# Side-chain changes in a nanobody directed at a NUDIX hydrolase

The starting design is a nanobody (VHH) that sits with all three CDR loops against a NUDIX hydrolase from Butyricicoccus, possibly a single domain of that protein. All structures and binding outcomes here are computed predictions rather than laboratory measurements.

Target sequence: MSPELIKRLTEHQPSLIGLEQCRQAAVLIPLLETPDGVQIVLEQRSPKLKHQPRDICLPGGAIEAGETPRQAAVREACEELLLRPEQIQVFGLMDVLHTNTLMLYPYAAKLTDYDMTYSTAEVERVFCVPLSFFQTQKPEQYRITLPVHPPEDFPLSRIVGGKQYQWRERREDIVFYQYQDWTIWGITAKILQAFARITR

Starting nanobody: QVQLVESGGGLVQAGGSLRLSCAASGYTFDIKRMGWYRQAPGKERELVAGINFVINKIYYADSVKGRFTISRDNAKNTVYLQMNSLKPEDTAVYYCAAKLLDRFSGPYWGQGTQVTVSS

Predicted complex (target, then binder):
Amino acid sequence: MSPELIKRLTEHQPSLIGLEQCRQAAVLIPLLETPDGVQIVLEQRSPKLKHQPRDICLPGGAIEAGETPRQAAVREACEELLLRPEQIQVFGLMDVLHTNTLMLYPYAAKLTDYDMTYSTAEVERVFCVPLSFFQTQKPEQYRITLPVHPPEDFPLSRIVGGKQYQWRERREDIVFYQYQDWTIWGITAKILQAFARITR
Amino acid sequence: QVQLVESGGGLVQAGGSLRLSCAASGYTFDIKRMGWYRQAPGKERELVAGINFVINKIYYADSVKGRFTISRDNAKNTVYLQMNSLKPEDTAVYYCAAKLLDRFSGPYWGQGTQVTVSS
Repeated sequence: MSPELIKRLTEHQPSLIGLEQCRQAAVLIPLLETPDGVQIVLEQRSPKLKHQPRDICLPGGAIEAGETPRQAAVREACEELLLRPEQIQVFGLMDVLHTNTLMLYPYAAKLTDYDMTYSTAEVERVFCVPLSFFQTQKPEQYRITLPVHPPEDFPLSRIVGGKQYQWRERREDIVFYQYQDWTIWGITAKILQAFARITR
Repeated sequence: QVQLVESGGGLVQAGGSLRLSCAASGYTFDIKRMGWYRQAPGKERELVAGINFVINKIYYADSVKGRFTISRDNAKNTVYLQMNSLKPEDTAVYYCAAKLLDRFSGPYWGQGTQVTVSS
């Protein structure tokens, strides 16, 4: 065994397999102090947007080259909620959400002097949900099944079982919260569920 | 859905200047930001300068502050990068990028333009 091989094995810094194929994104969990308790600011996406129009989400987006995840979360919140950076006091990184295609970094932050402003280009409206709602309301969960569809040139003949190979059923649990007439679901709901656990 | 065309690269001596331009065409209504990135051989792509059209904010990398100026033509979806006092370490392929309002769209990249600064 060569000294060069031993050195590479000994000095390797572990990473996650598949990480380089993941989208890197960050969101802000924007907190307002009110007389009635802590509120979380949520957005409804503009109906003019191509993807997920009118869906409920947190401020956020892709981490751009040269940014940290924290910088991306703050930048996106400034753009979408029309905030200055000094109005945002970041507490820290919350639990990271990952899928096969996404690494999403949520940052909890306090907003000061926020007047419910938003960019009408990206946002239809903003609204508040009490933190206590997420701390006390049990969300609904639904399991969906994701079928496997290999491409036509997939080399089934090279695998044991061939065309009769039994793919493991892929499943995804989808979380729903209903707050008044607002449906908060999917990734946003998963982040808020995990966040609420931290705050109990 | 958006096409970006860079121009203005070339060979220049240290201390010289170049002006890059990037014209956006196609479905440009939804462009939120445009900017310039660069990538030297063996290095990662880095942000050089950017303009956010929604909040009218301009950003510069520390390595180029005071030397480079980004601007836009208000009548066009075109941005410019004026590069003064060029150094050999500015040698790179310069890419224009555009980010749309929809967080799931893009970013879009140009083909790149070579800037070479000789000593």

Numbering is sequential along each chain and follows no antibody scheme. In CDR1, Lys32 forms salt bridges with target Glu76, Glu79 and Glu122, and Arg33 with Glu64 and Glu79. In CDR2, Asn52 hydrogen-bonds to target Glu79. In CDR3, Leu101 rests against target Ala121 and Glu122, Asp102 and Phe104 engage the region around target Arg45 and His51, and Arg103 pairs with target Glu43 and Glu80. Each step modifies the best design so far, called the incumbent.

## Step 1. p.Ile55Lys

Computed against the incumbent, p.Ile55Lys is strongly negative for binding. Ile55 in CDR2 only grazes target Glu79 and Leu82, and the variant cannot be placed reliably. A charge may be unwelcome beside Leu82, but such light contact hardly explains so large a loss.

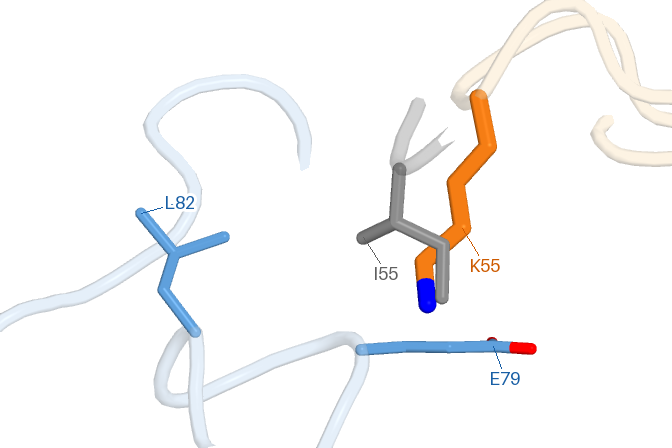
The p.Ile55Lys swap, with the old side chain in gray, the new in orange, and target Glu79 and Leu82 in blue. Only one of the repeated predictions is pictured each time, with dashes for its possible hydrogen bonds; the discussion ignores those that don't recur across predictions.

## Step 2. p.Asp102Pro

Carrying p.Asp102Pro, the modelled complex appears less stable than the incumbent. Asp102 forms a salt bridge with target Arg45 and hydrogen-bonds to His51 and the Lys50–His51 backbone. Proline lacks the carboxylate and constrains the loop, either of which could matter, though the variant's position is uncertain.

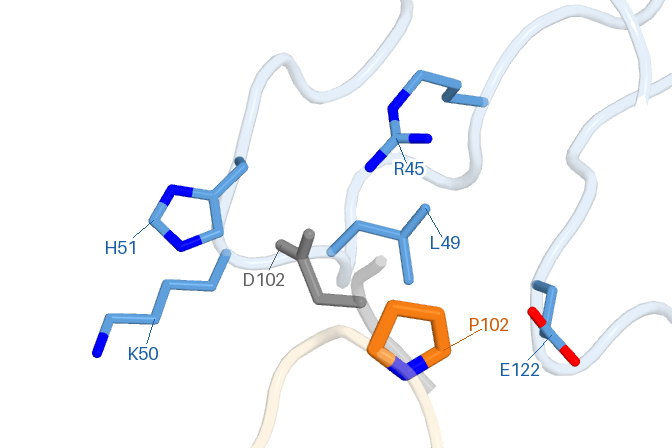
The p.Asp102Pro swap with target Arg45, Leu49, Lys50 and His51.

## Step 3. p.Ile55Pro and p.Phe104Leu

The predicted outcome of p.Ile55Pro with p.Phe104Leu is a large loss of engagement. In the incumbent, Phe104 lies against target Arg45, His51 and Gln52, while Ile55 brushes Glu79 and Leu82. No dependable arrangement emerges for the variant, and the effect of losing the aromatic ring cannot be separated from that of proline in CDR2.

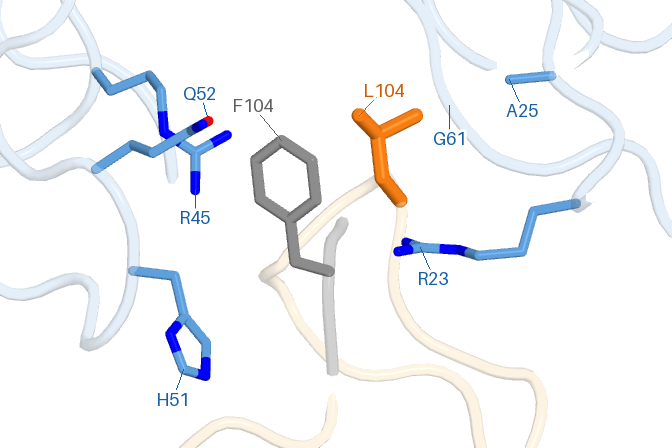
The p.Phe104Leu swap with target Arg45, His51 and Gln52.

## Step 4. p.Leu101Arg and p.Phe104Arg

The binder with p.Leu101Arg and p.Phe104Arg is predicted to be far weaker than the incumbent. Both swaps put charge where hydrophobic side chains meet the target, Leu101 at Ala121 and Glu122, and Phe104 around Arg45. Repulsion from Arg45 is plausible, but the variant's placement is too uncertain to tell.

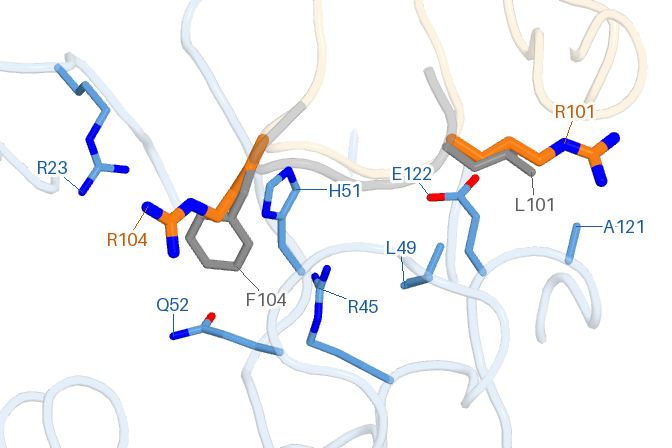
The p.Leu101Arg and p.Phe104Arg swaps with target Arg45, His51, Ala121 and Glu122.

## Step 5. p.Val54His and p.Lys57Arg

Together, p.Val54His and p.Lys57Arg compute as positive for binding, and both are carried forward. In CDR2, Val54 only skims target Ser119, whereas His54 settles against Ala121. Lys57 has no steady partner, whereas Arg57 hydrogen-bonds to the target backbone at Cys78 and Leu83, probably helped by its broad guanidinium group. Binder Phe104 meanwhile loses contact with target Arg45. Either swap, or both, could supply the gain.

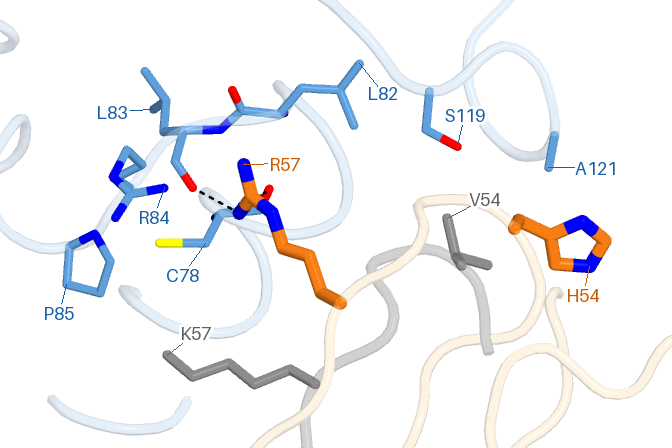
The p.Val54His and p.Lys57Arg swaps with target Cys78, Leu83, Ser119 and Ala121.

## Step 6. p.Arg33Tyr and p.Leu101Gln

With p.Arg33Tyr and p.Leu101Gln, the modelled complex appears much less stable than the incumbent. Tyrosine cannot reproduce the salt bridges from Arg33 to target Glu64 and Glu79, and glutamine makes a hydrophobic contact residue polar. Both may contribute, although the variant yields no trustworthy geometry.

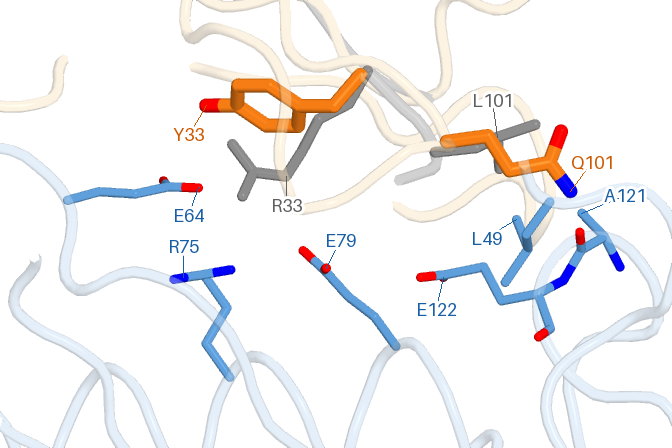
The p.Arg33Tyr and p.Leu101Gln variant laid onto the earlier design's pose, with target Glu64, Glu79, Ala121 and Glu122.

## Step 7. p.Asp102Thr and p.Arg103His

Combining p.Asp102Thr and p.Arg103His brings a large loss in predicted engagement. Asp102 pairs with target Arg45, while Arg103 bridges Glu43 and Glu80 and hydrogen-bonds to the backbone of Leu58 and Gly60. The new contacts cannot be assigned, but threonine and a short, mostly neutral histidine seem ill suited to this charged network.

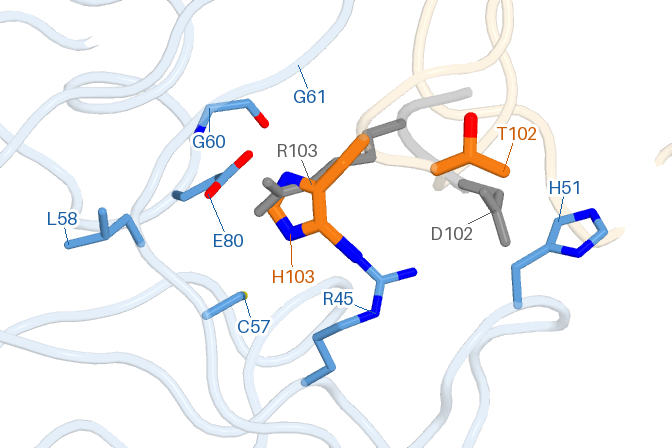
The p.Asp102Thr and p.Arg103His swaps with target Arg45, His51, Leu58, Gly60 and Glu80.

## Step 8. p.Phe104Ile and p.Ser105Asn

The nanobody with p.Phe104Ile and p.Ser105Asn is a weaker predicted binder than the incumbent. Phe104 by now only grazes target Arg23, whereas Ile104 leans on His51. Asn105 gives up serine's faint contact with that histidine. Binder Asp102 loses its salt bridge to target Arg45 and part of its hold on His51, suggesting that the swaps disturb their neighbor.

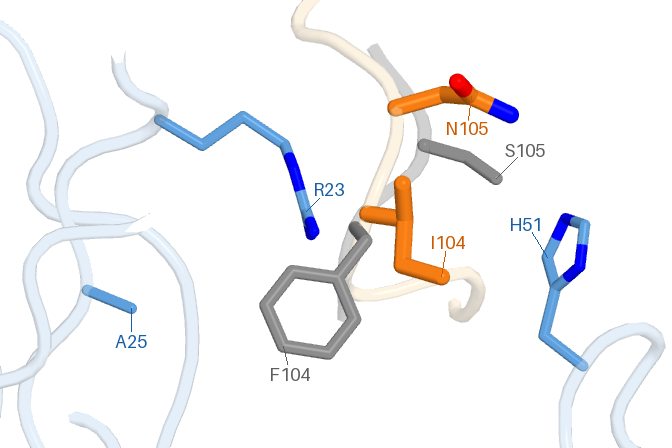
The p.Phe104Ile and p.Ser105Asn swaps with target Arg23, Ala25 and His51.

## Step 9. p.Ser105Val

Computed against the incumbent, p.Ser105Val is positive for binding and is retained. Valine, like serine, makes only glancing contact with target His51, but binder Phe104 returns to target Arg45. The benefit may be indirect, with the β-branched side chain steadying CDR3.

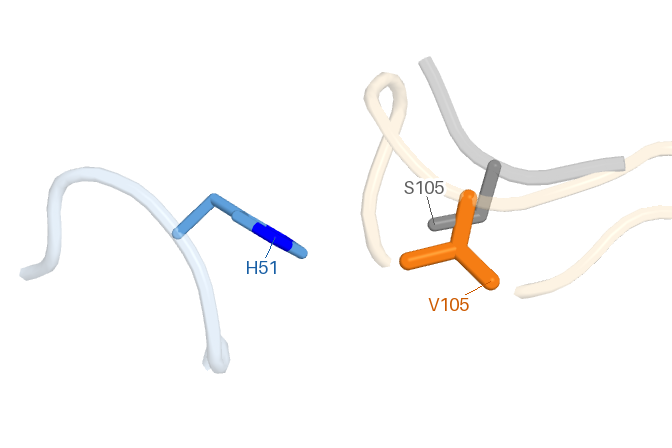
The p.Ser105Val swap with target His51.

## Step 10. p.Arg57Ile and p.Arg103Gly

Carrying p.Arg57Ile and p.Arg103Gly, the complex is predicted to be far less stable. Ile57 trades hydrogen bonds to the target backbone for contact with Glu79, and Gly103 keeps none of arginine's network. New links from binder Tyr59 to target Glu79 and binder Lys99 to target Glu64 apparently cannot compensate. The cost of each swap remains unresolved.

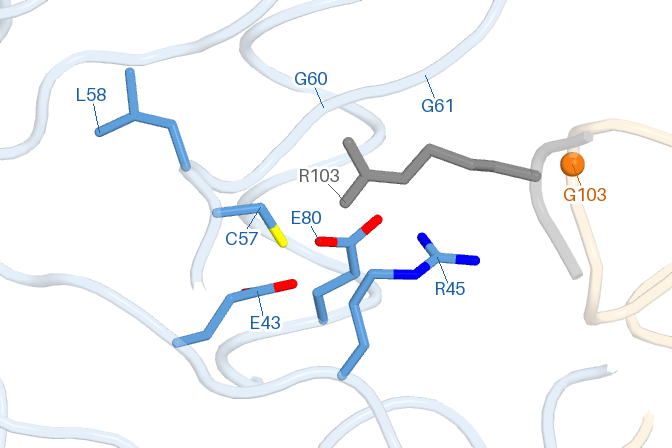
The p.Arg103Gly swap with target Glu43, Leu58, Gly60 and Glu80.

## Step 11. p.Pro107Leu

The predicted outcome of p.Pro107Leu is improved engagement, and the variant becomes the incumbent. Pro107 in CDR3 has no lasting contact, whereas leucine reaches target Glu64, presumably meeting its aliphatic portion. Binder Arg103 gains a backbone-to-backbone hydrogen bond with target Ala62, and Arg57 meets target Leu82. Leu101 shifts from target Ala121 to Leu49, while Asp102 releases target Arg45 and Leu49. The gain may therefore reflect a broader resettling.

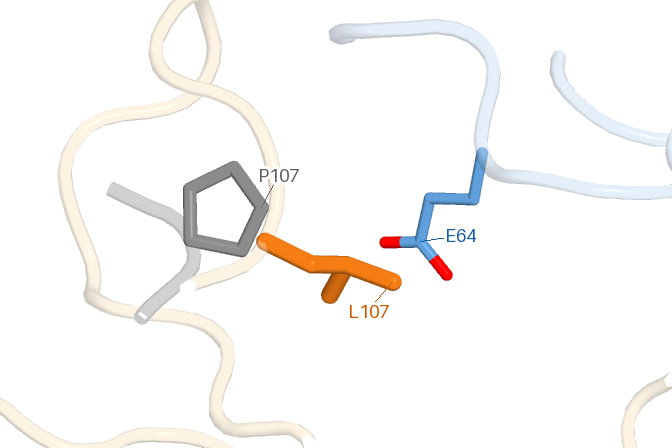
The p.Pro107Leu swap with target Glu64.

## Step 12. p.Asp102His

The binder with p.Asp102His is predicted to be comparable to the incumbent and is not adopted. Asp102 now offers only a hydrogen bond to target His51. Histidine lies against that residue instead, and binder Arg103 adds contact with target Cys57, apparently an even exchange.

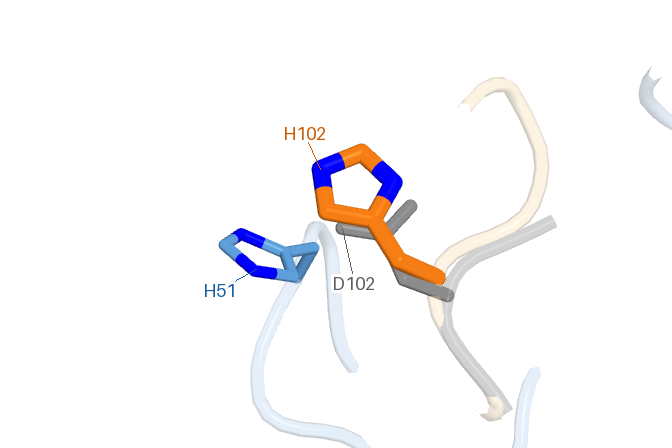
The p.Asp102His swap with target His51.

## Step 13. p.Leu101Arg and p.Asp102Ser

The pair p.Leu101Arg and p.Asp102Ser computes as negative for binding. Arg101 keeps contact with target Leu49 and hydrogen-bonds to the Ala121 backbone, but loses leucine's packing against Glu122. Ser102 merely brushes target His51, without aspartate's hydrogen bond. Either loss could be responsible.

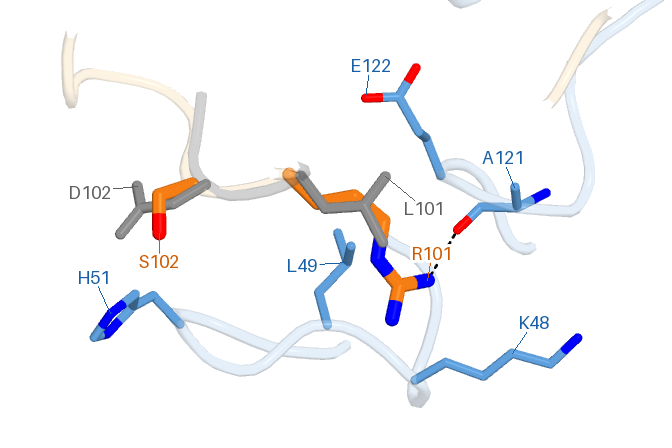
The p.Leu101Arg and p.Asp102Ser swaps with target Leu49, His51, Ala121 and Glu122.

## Step 14. p.Arg57Glu

With p.Arg57Glu, the modelled complex appears less stable than the incumbent. Arg57 lies near target Arg84, so reversing its charge might seem attractive, yet glutamate finds no steady partner. It cannot donate hydrogen bonds to the backbone of target Cys78 and Leu83, which probably outweighs any relief of repulsion. Binder Arg103 also loses its salt bridge to target Glu80.

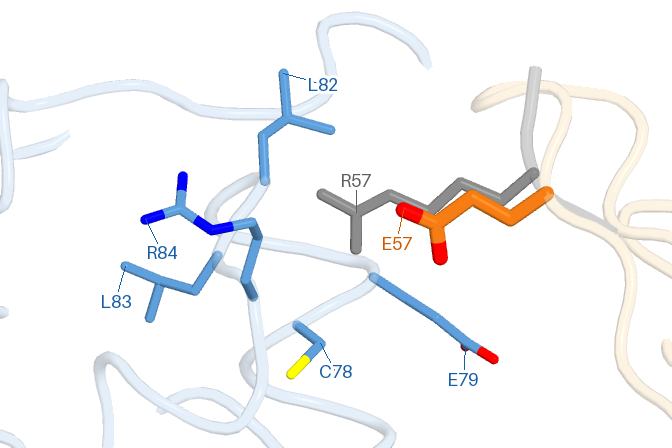
The p.Arg57Glu swap with target Cys78, Leu82, Leu83 and Arg84.

## Step 15. p.Asn52Ser

The p.Asn52Ser swap leaves predicted engagement essentially unchanged, and the incumbent stays. Asn52 by now only skims target Glu79, and serine makes no steady contact. Binder Lys32 also stops packing against Glu79, seemingly at little cost.

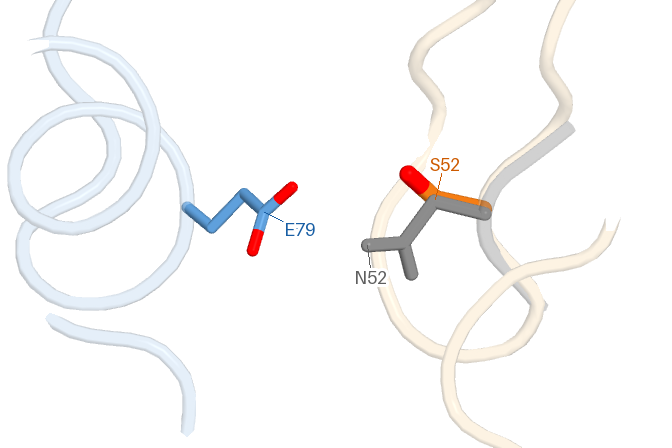
The p.Asn52Ser swap with target Glu79.

## Step 16. p.Leu107Ser

The binder with p.Leu107Ser is expected to be weaker than the incumbent. Serine loses leucine's contact with target Glu64, binder Arg103 its bond to target Ala62, and binder Phe104 its contact with target Ala25. Although Asp102 regains hydrogen bonds to the target backbone, the result suggests that leucine's bulk supports a better CDR3 fit than serine or proline allows.

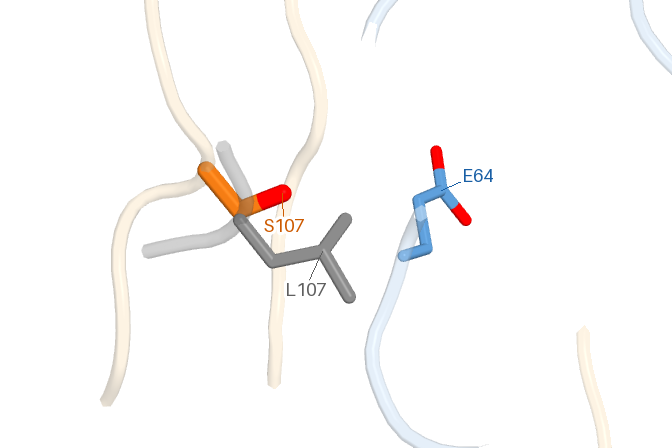
The p.Leu107Ser swap with target Glu64.

## The resulting design and the target's preferences

The best design is the one reached in step 11, carrying p.Val54His, p.Lys57Arg, p.Ser105Val and p.Pro107Leu. It is predicted to bind far better than the start, and its interface is modelled with confidence.

Final nanobody: QVQLVESGGGLVQAGGSLRLSCAASGYTFDIKRMGWYRQAPGKERELVAGINFHINRIYYADSVKGRFTISRDNAKNTVYLQMNSLKPEDTAVYYCAAKLLDRFVGLYWGQGTQVTVSS

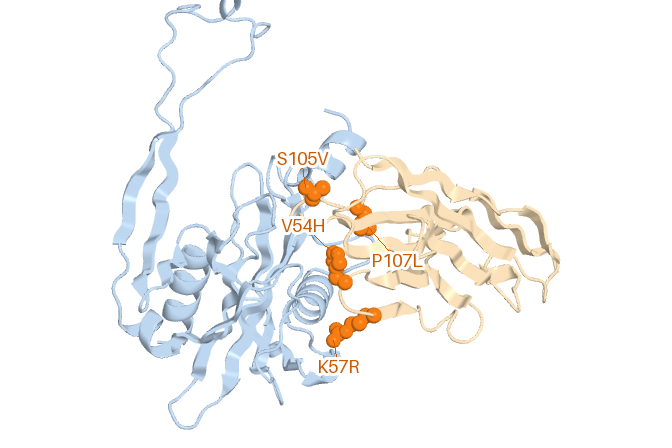
The whole final complex, with the target in pale blue, the binder in pale orange and the side chains that differ from the start as orange spheres.

The predictions favor a binder that meets the target's glutamates with long, positive side chains: Lys32, Arg33 and Arg103. That view rests on contacts and paired swaps, and Lys32 is never varied. Single swaps give firmer support to arginine at binder position 57 for hydrogen bonds to the target backbone, leucine at 107 against target Glu64, and valine at 105, perhaps for loop shape. His54, Leu101 and Phe104 supply packing, though their individual contributions are not isolated, and framework Tyr37 and Trp109 rest on target Ala65.

With Leu107 in place, the models tolerate histidine at binder position 102 or serine at 52. They disfavor lysine at 55, glutamate at 57, proline at 102 and serine at 107, along with every tested combination that removes Arg33, Leu101, Arg103 or Phe104. Positive charge is thus favored where it has specific partners, and is best not added indiscriminately at hydrophobic contacts.